A glutamate on a helix near the target's C terminus stands out in this site: the starting nanobody meets it with a salt bridge, two hydrogen bonds and an aromatic ring. The target is a phosphoribosyltransferase domain-containing protein from Nitriliruptoria. All structures and outcomes here are computed predictions, plausible but untested by experiment.

Target sequence: MIFTDRREAGRLLADALRGEPAVRGADRVVVLAVPRGGLPVAVEVARALEAPLDVAVSRSLRAPHDPEVSIGSVGADGHVEIDDAAVARLGLVEENLRAEIDERRDLVARRLALYREVLEPLDPTGAVAVVVDDGVASGGTATQACGLARRAGADTVVLAVPVASATAVPRLEQAADRVVVLTSPAEFLAVGQAYQEFPQVDDEAALAVLEQAPADSARG

Starting nanobody: QVQLQESGGGLVQAGGSLRLSCTTSGFTSSLRRLSWFRQAPGEEREFVGAIRGSDGSTDYADSVKGRFTISRDNAKNTFYLQMNSLKTEDTAVYYCAARAPYSGGPSVLKTYWGQGTQVTVSS

Computed backbone of the complex, before any changes:
Amino acid sequence: MIFTDRREAGRLLADALRGEPAVRGADRVVVLAVPRGGLPVAVEVARALEAPLDVAVSRSLRAPHDPEVSIGSVGADGHVEIDDAAVARLGLVEENLRAEIDERRDLVARRLALYREVLEPLDPTGAVAVVVDDGVASGGTATQACGLARRAGADTVVLAVPVASATAVPRLEQAADRVVVLTSPAEFLAVGQAYQEFPQVDDEAALAVLEQAPADSARG
Amino acid sequence: QVQLQESGGGLVQAGGSLRLSCTTSGFTSSLRRLSWFRQAPGEEREFVGAIRGSDGSTDYADSVKGRFTISRDNAKNTFYLQMNSLKTEDTAVYYCAARAPYSGGPSVLKTYWGQGTQVTVSS
Repeated sequence: MIFTDRREAGRLLADALRGEPAVRGADRVVVLAVPRGGLPVAVEVARALEAPLDVAVSRSLRAPHDPEVSIGSVGADGHVEIDDAAVARLGLVEENLRAEIDERRDLVARRLALYREVLEPLDPTGAVAVVVDDGVASGGTATQACGLARRAGADTVVLAVPVASATAVPRLEQAADRVVVLTSPAEFLAVGQAYQEFPQVDDEAALAVLEQAPADSARG
Repeated sequence: QVQLQESGGGLVQAGGSLRLSCTTSGFTSSLRRLSWFRQAPGEEREFVGAIRGSDGSTDYADSVKGRFTISRDNAKNTFYLQMNSLKTEDTAVYYCAARAPYSGGPSVLKTYWGQGTQVTVSS
């Protein structure tokens, strides 16, 4: 299955979510977008579910000499997660970690401040939180976003993405109470392979998507 | 009653300049973001540029960087789009937009739109 763009994928994902028992039966549903690419998808989901929308902002902590290796994460809630096994394996000490933690904490704070131009903070306490991204390759970002929703007080975390690597699904099922995926292609190299149109979503495009979304009336 | 009113649109030759104004009224709370969008016939509305309400920082679409400038006069409740080095592809209806709390609810932001002003750039 190949989607035309993120907006179509979001509409199809919303249809699947309407049938999801955890969502269909819920008193209160909130949608949390993983920036940046998740926002065009999440806007369509939030509109269709008549649910309020916010963002789940986090960043991986990178190993000092190998930026492809994650040694933890930082969430917009201030939570820092350290992968102690990776730190030990790489021989890292506190001084090595402090600089990366500080840098990523600043990055997360700046990105959240951008979204506060267009979104008010959402309190997901007691709600079904539907965490939305445009796709999942390794599951690291999705896991971090689900963790944010849980720590913020969501009773139920539903991860919803149009496409996910089949190898990531077990990790996603550990991170979320429910996982909704429209397609899991046998060969998966990148999320963009599931889309005909997959333009870069920079911060400005993400803010513009939110500005142009229909008024948040039930929500909006 | 919240209103945004654009003015300053018109016909201009390529290479020329034009200044659009957007006057805001009826807002009871601080504006979070002030933006310009444009829409050419048969196309979707596209982002042009924005000014942040809190600190006045600006950002622009790549297609207009270096040619367009947004500024704000808080005393007049007005913000501006200065358009220089205009090209025929800048022809569009230009809309101003303001992002602010929804007057009926304390925790919801909404984008309020002007009715648009036509800019036509002739070759």

Numbering runs sequentially along each chain, not by an antibody scheme. Every substitution is in the binder, and each variant is built on and compared with the best design so far.

## Variant 1: position 99

In CDR3, R99 lies against target V118 and hydrogen-bonds to its backbone. Does R to L at position 99 disrupt association with the target?

Yes, predicted association is severely disrupted, and the starting design stays. No reliable binding mode emerges. Leucine cannot make that side-chain hydrogen bond, and its branched shape may fit poorly.

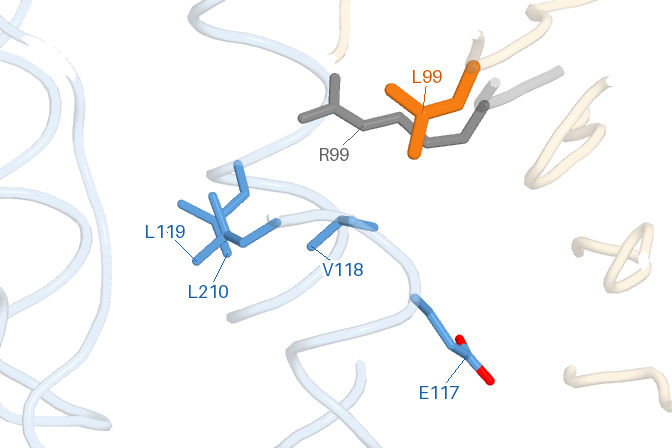
R to L at position 99, with the old side chain gray, the new one orange, and target E117, V118, L119 and L210 blue. In every panel, a dashed line is a polar contact in that particular model; the text follows the consensus of the predictions, so the two can differ.

## Variant 2: positions 59, 107 and 108

In CDR2, D59 sits against the similarly charged target E204. In CDR3, S107 grazes target E120, and V108 rests on target D216. Does combining D to N at position 59, S to G at 107 and V to I at 108 leave binding unchanged?

No, predicted binding goes up, and all three carry forward. N59 hydrogen-bonds to E204, G107 still grazes E120, and I108 meets target R219. Relief of charge repulsion probably helps, though no substitution is isolated.

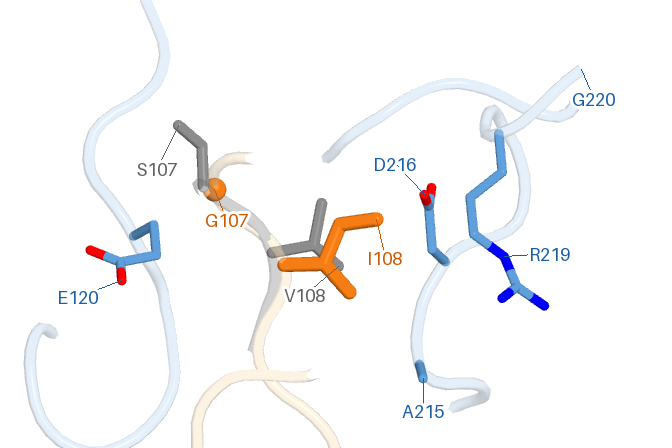
V to I at position 108 and S to G at 107, with target E120, D216 and R219.

## Variant 3: positions 52 and 99

R52 in CDR2 forms a salt bridge with target E117, while R99 holds target V118. Might a variant with R to G at both positions 52 and 99 be expected to bind more poorly?

No; it is expected to bind better, and both glycines are kept. They contribute little contact, but the binder repositions. Target E117 loses its salt bridge to binder R33 and gains hydrogen bonds from S54 and the backbones of R33 and G53. Removing bulk may let the loops settle differently.

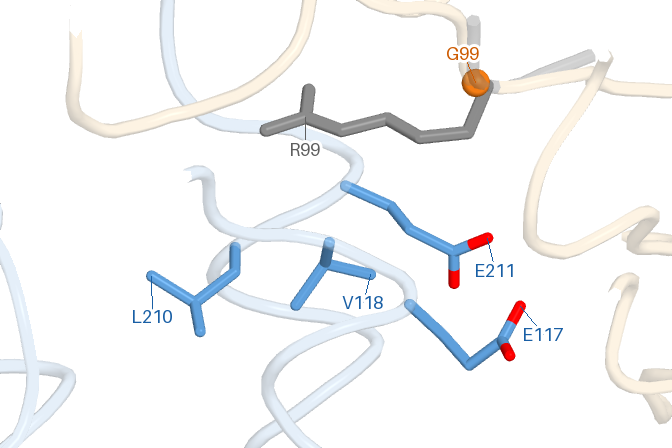
R to G at position 99, with target E117, V118, L210 and E211.

## Variant 4: positions 101, 107 and 108

P101 skims target E120, with which G107 now shares a backbone hydrogen bond. I108 nestles among target L53, L119, L210 and A215. Would P to D at position 101, G to S at 107 and I to V at 108 help or hurt the interaction?

Hurt, and badly, in the prediction. The variant has no dependable placement and is dropped. A new negative charge near E120 could contribute, as could altered loop shape or packing.

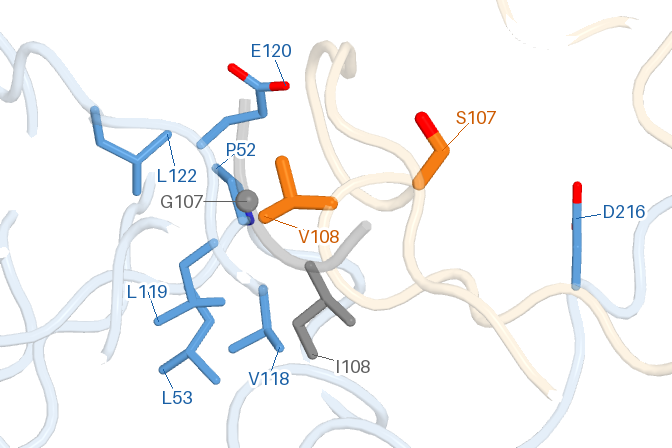
I to V at position 108 and G to S at 107, with target L53, L119 and E120.

## Variant 5: positions 108 and 109

I108 occupies that hydrophobic patch, while L109 lies along target V118, L119 and E120, pairing backbones with V118. Do I to Q at position 108 and L to M at 109 give the target a stronger partner?

No, a far weaker one is predicted, and neither is kept. No convincing complex forms. Putting a polar amide among leucines is plausibly costly, but methionine may share the blame.

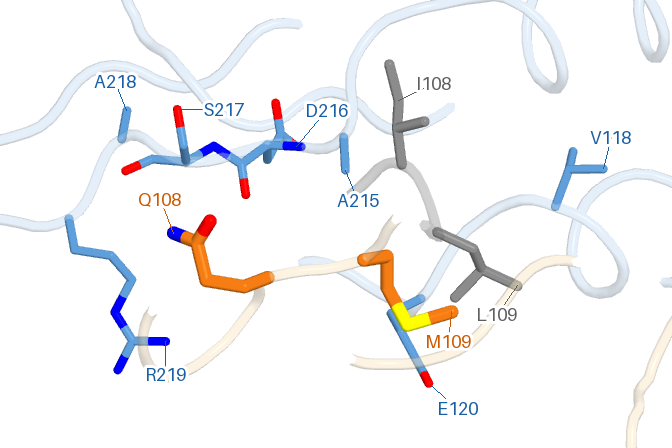
I to Q at position 108 and L to M at 109, overlaid on the earlier pose, with target V118, E120 and D216.

## Variant 6: position 54

S54 in CDR2 hydrogen-bonds to target E117. What happens to affinity with S to R at position 54?

Predicted affinity holds about steady, so serine stays. R54 bonds to E117 through its backbone and forms no salt bridge, which may explain why the added charge brings no gain.

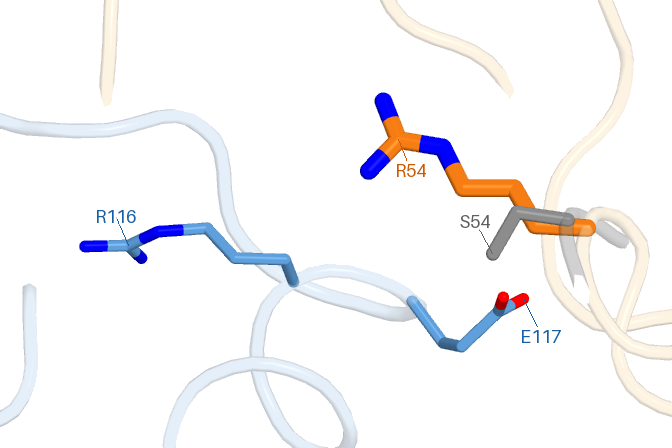
S to R at position 54, with target R116 and E117.

## Variant 7: positions 101 and 110

In CDR3, P101 only brushes target E120, and K110 target A215. Do P to K at position 101 and K to S at 110 disrupt association?

Yes, modelled association is heavily disrupted, and the pair is discarded. The binder finds no trustworthy position. Such faint contacts do not explain the loss; perhaps proline shapes the loop.

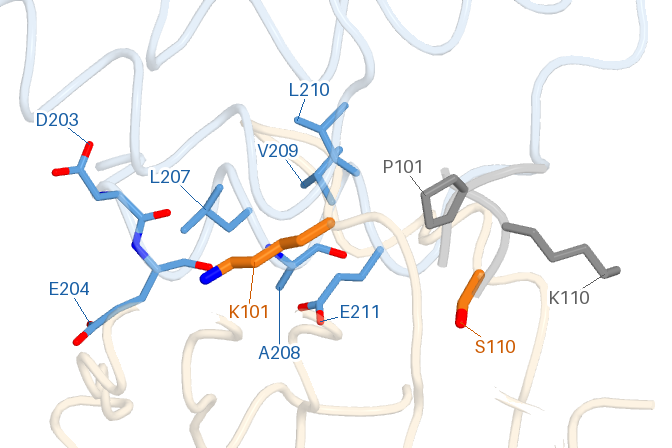
P to K at position 101 and K to S at 110, overlaid on the earlier pose, with target E204, L207 and E211.

## Variant 8: position 108

I108 touches target L53, L119, L210 and A215, and its backbone bonds to D216. Does I to V at position 108 alone leave binding unchanged?

No, computed binding goes down, so isoleucine stays. Valine retains most partners and adds contact with D216, but loses L210. One carbon shorter, it seems unable to span the patch.

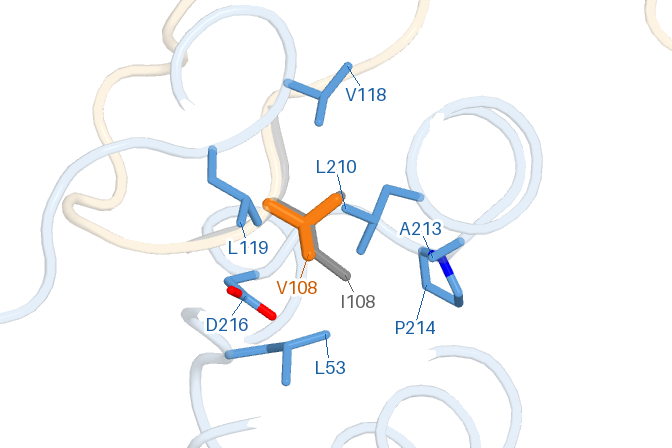
I to V at position 108, with target L53, L119, L210 and D216.

## Variant 9: positions 106 and 107

P106 rests on target L122, and G107 pairs backbones with target E120. Might P to L at position 106 with G to S at 107 be expected to weaken binding?

Yes, much poorer binding is expected, and neither is adopted. No clear binding arrangement remains. Proline restricts the backbone while glycine permits unusual angles, so the pair may support a particular turn.

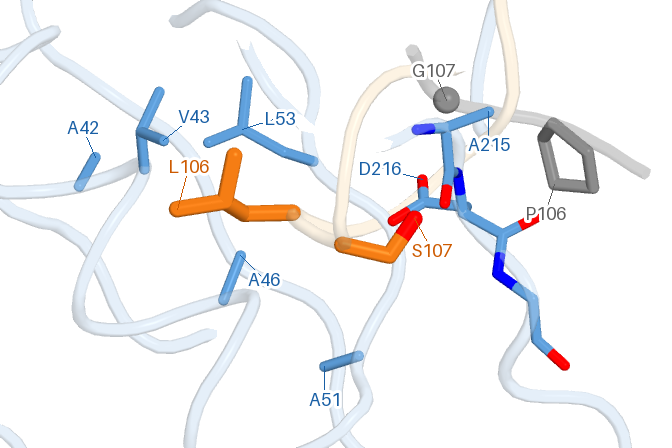
P to L at position 106 and G to S at 107, overlaid on the earlier pose, with target L53, A215 and D216.

## Variant 10: positions 32, 103 and 107

R32 in CDR1 forms a salt bridge with target E120, leans on E117 and bonds to the R116 backbone. S103 has no lasting contact, and G107 bonds to E120. Would R to E at position 32, S to G at 103 and G to D at 107 help or hurt?

They are predicted to hurt greatly and are dropped. The binder cannot be placed reliably. Two new carboxylates near target E117 and E120 would probably be repelled.

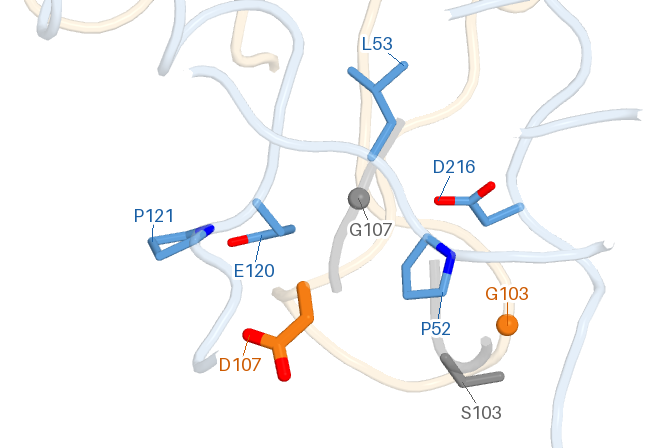
G to D at position 107 and S to G at 103, overlaid on the earlier pose, with target E120, P121 and D216.

## Variant 11: position 99

G99 makes no consistent contact with the target. Does G to S at position 99 give the target a stronger partner than the best design so far?

Yes, a stronger partner is predicted, and serine carries forward. It lightly touches target E117, V118 and E211. Binder R33 regains its E117 salt bridge and T111 settles against E211, while the backbones of R33 and G53 release E117. A small polar group may fill this space without crowding it.

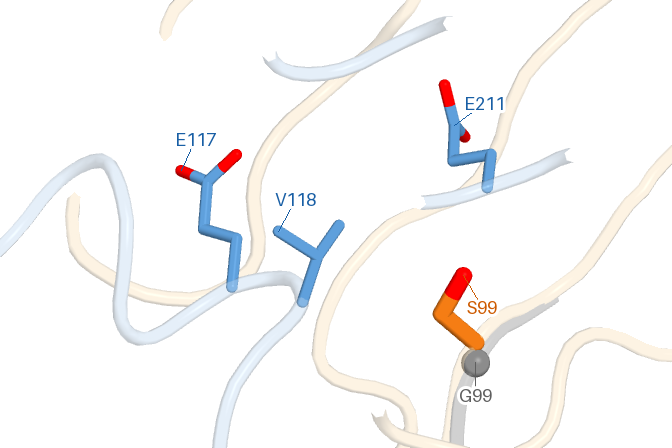
G to S at position 99, with target E117, V118 and E211.

## Variant 12: position 33

R33 in CDR1 lies across target L207 and forms salt bridges with E117, E204 and E211. What happens to affinity with R to G at position 33?

Predicted affinity falls steeply, so arginine stays. No well-defined complex survives, probably because glycine offers this acidic cluster neither charge nor packing.

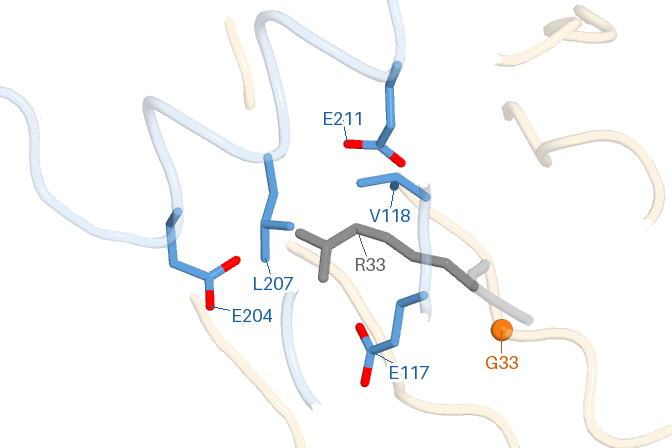
R to G at position 33, overlaid on the earlier pose, with target E117, E204, L207 and E211.

## Variant 13: positions 32 and 106

R32 engages target R116, E117 and E120, and P106 touches target L122. Do R to K at position 32 and P to R at 106 disrupt association?

No, predicted association is essentially unaffected, and the best design so far stands. K32 keeps only the packing against E117, and R106 approaches the similarly charged target R28. These contacts do not explain the tolerance, though lysine preserves the positive charge.

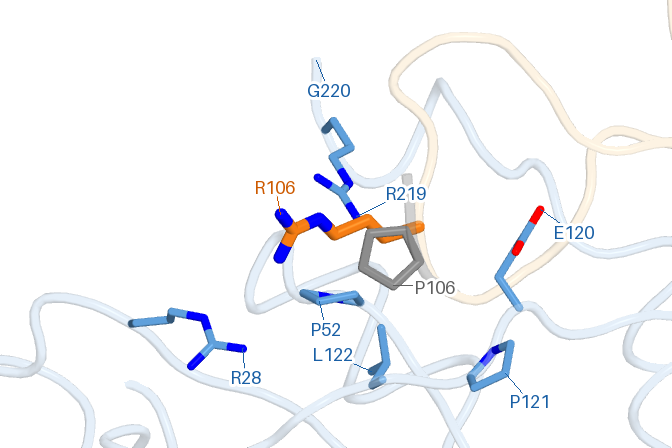
P to R at position 106, with target R28, E120 and L122.

## Variant 14: position 32

R32 still links target E120 and the R116 backbone. Does R to H at position 32 leave binding unchanged?

No, modelled binding goes down sharply, and arginine is retained. The variant has no credible placement. Histidine is shorter than arginine or lysine and mostly neutral, so reach and charge likely matter here.

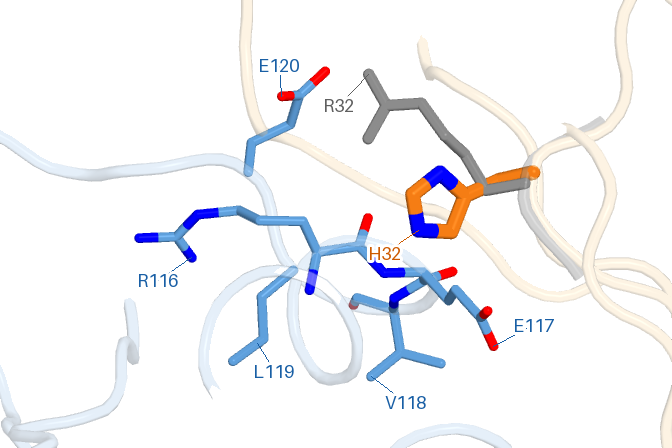
R to H at position 32, overlaid on the earlier pose, with target R116, E117 and E120.

## Variant 15: positions 107 and 110

G107 bonds to the backbone of target E120, and K110 now rests on target A215. Might a variant with G to S at position 107 and K to I at 110 bind more poorly?

Yes, far poorer binding is expected, and it is set aside. The binder shifts: S107 touches E120 without the hydrogen bond, and I110 hardly reaches A215. P106 loses target L122, and I108 loses target L53 and L119. Either substitution could be unseating the loop.

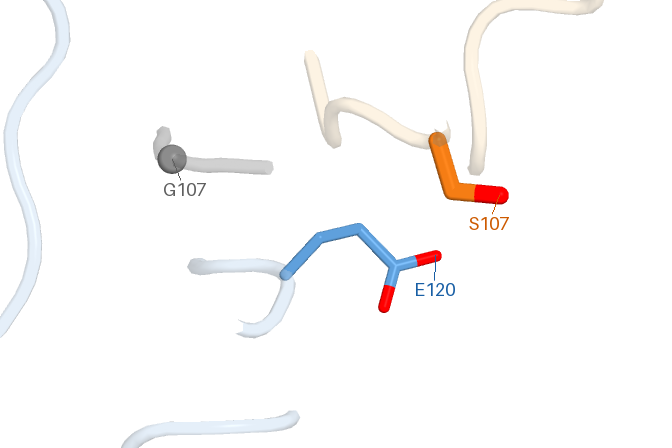
G to S at position 107 beside target E120, with the old binder overlaid on the new pose.

## Variant 16: position 108

I108 contacts target L53, L119, L210, A215 and D216. Would I to H at position 108 help or hurt the interaction?

Hurt, according to the prediction, so isoleucine remains. Histidine keeps L119 and L210, adding target A213 and a hydrogen bond to the L210 backbone, but loses L53, A215 and D216. A flat polar ring apparently suits this patch less well.

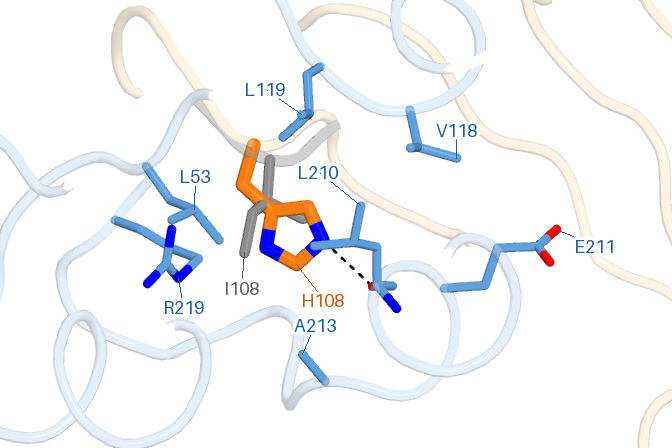
I to H at position 108, with target L53, L119, L210 and A213.

## Variant 17: positions 102, 104 and 107

Y102 lies against target A215, G104 grazes target S217, and G107 bonds to target E120. Do Y to H at position 102 and G to A at both 104 and 107 give the target a stronger partner?

No, a much weaker one is predicted, and none is kept. A107 preserves the backbone bond and A104 skims target R219, but H102 loses steady contact. P106 also leaves target L122, and I108 leaves target L210, suggesting looser packing along the loop.

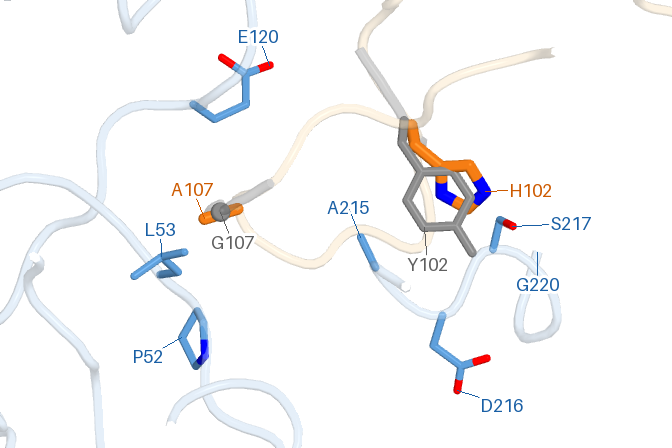
G to A at position 107 and Y to H at 102, with target E120, A215 and S217.

## What this target wants

The best design overall, predicted to bind far better than the start, carries R to G at position 52, D to N at 59, R to S at 99, S to G at 107 and V to I at 108.

Final nanobody: QVQLQESGGGLVQAGGSLRLSCTTSGFTSSLRRLSWFRQAPGEEREFVGAIGGSDGSTNYADSVKGRFTISRDNAKNTFYLQMNSLKTEDTAVYYCAASAPYSGGPGILKTYWGQGTQVTVSS

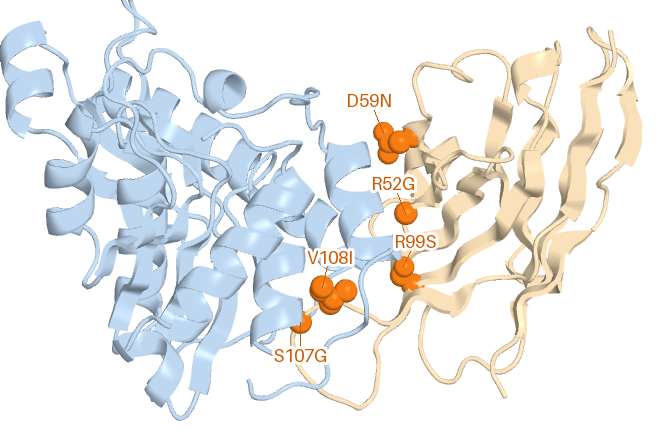
The final complex, with the target pale blue, the binder pale orange and side chains that differ from the start as orange spheres.

The predictions favor long, positive side chains in CDR1: R33 facing target E117, E204 and E211, and arginine, or possibly lysine, at position 32. In the confidently modelled final interface, binder S35 and T111 hydrogen-bond to E211, and neutral N59 to E204. Framework F37, F47 and W113 cover the same helix, while E44 pairs with target R7.

In CDR3, they favor isoleucine at 108 to span target L53, L119 and L210, flanked by G107 and L109, which pair backbones with target E120 and V118. Serine is preferred at 99, alongside glycine at 52, although that glycine is never tested alone.

They disfavor losing the positive charge at 32 or 33, leucine at 99, and shorter or polar residues at 108. Every variant replacing P101, G107 or K110 also fares far worse, always with other substitutions, so keeping those residues is prudent though their individual roles remain uncertain.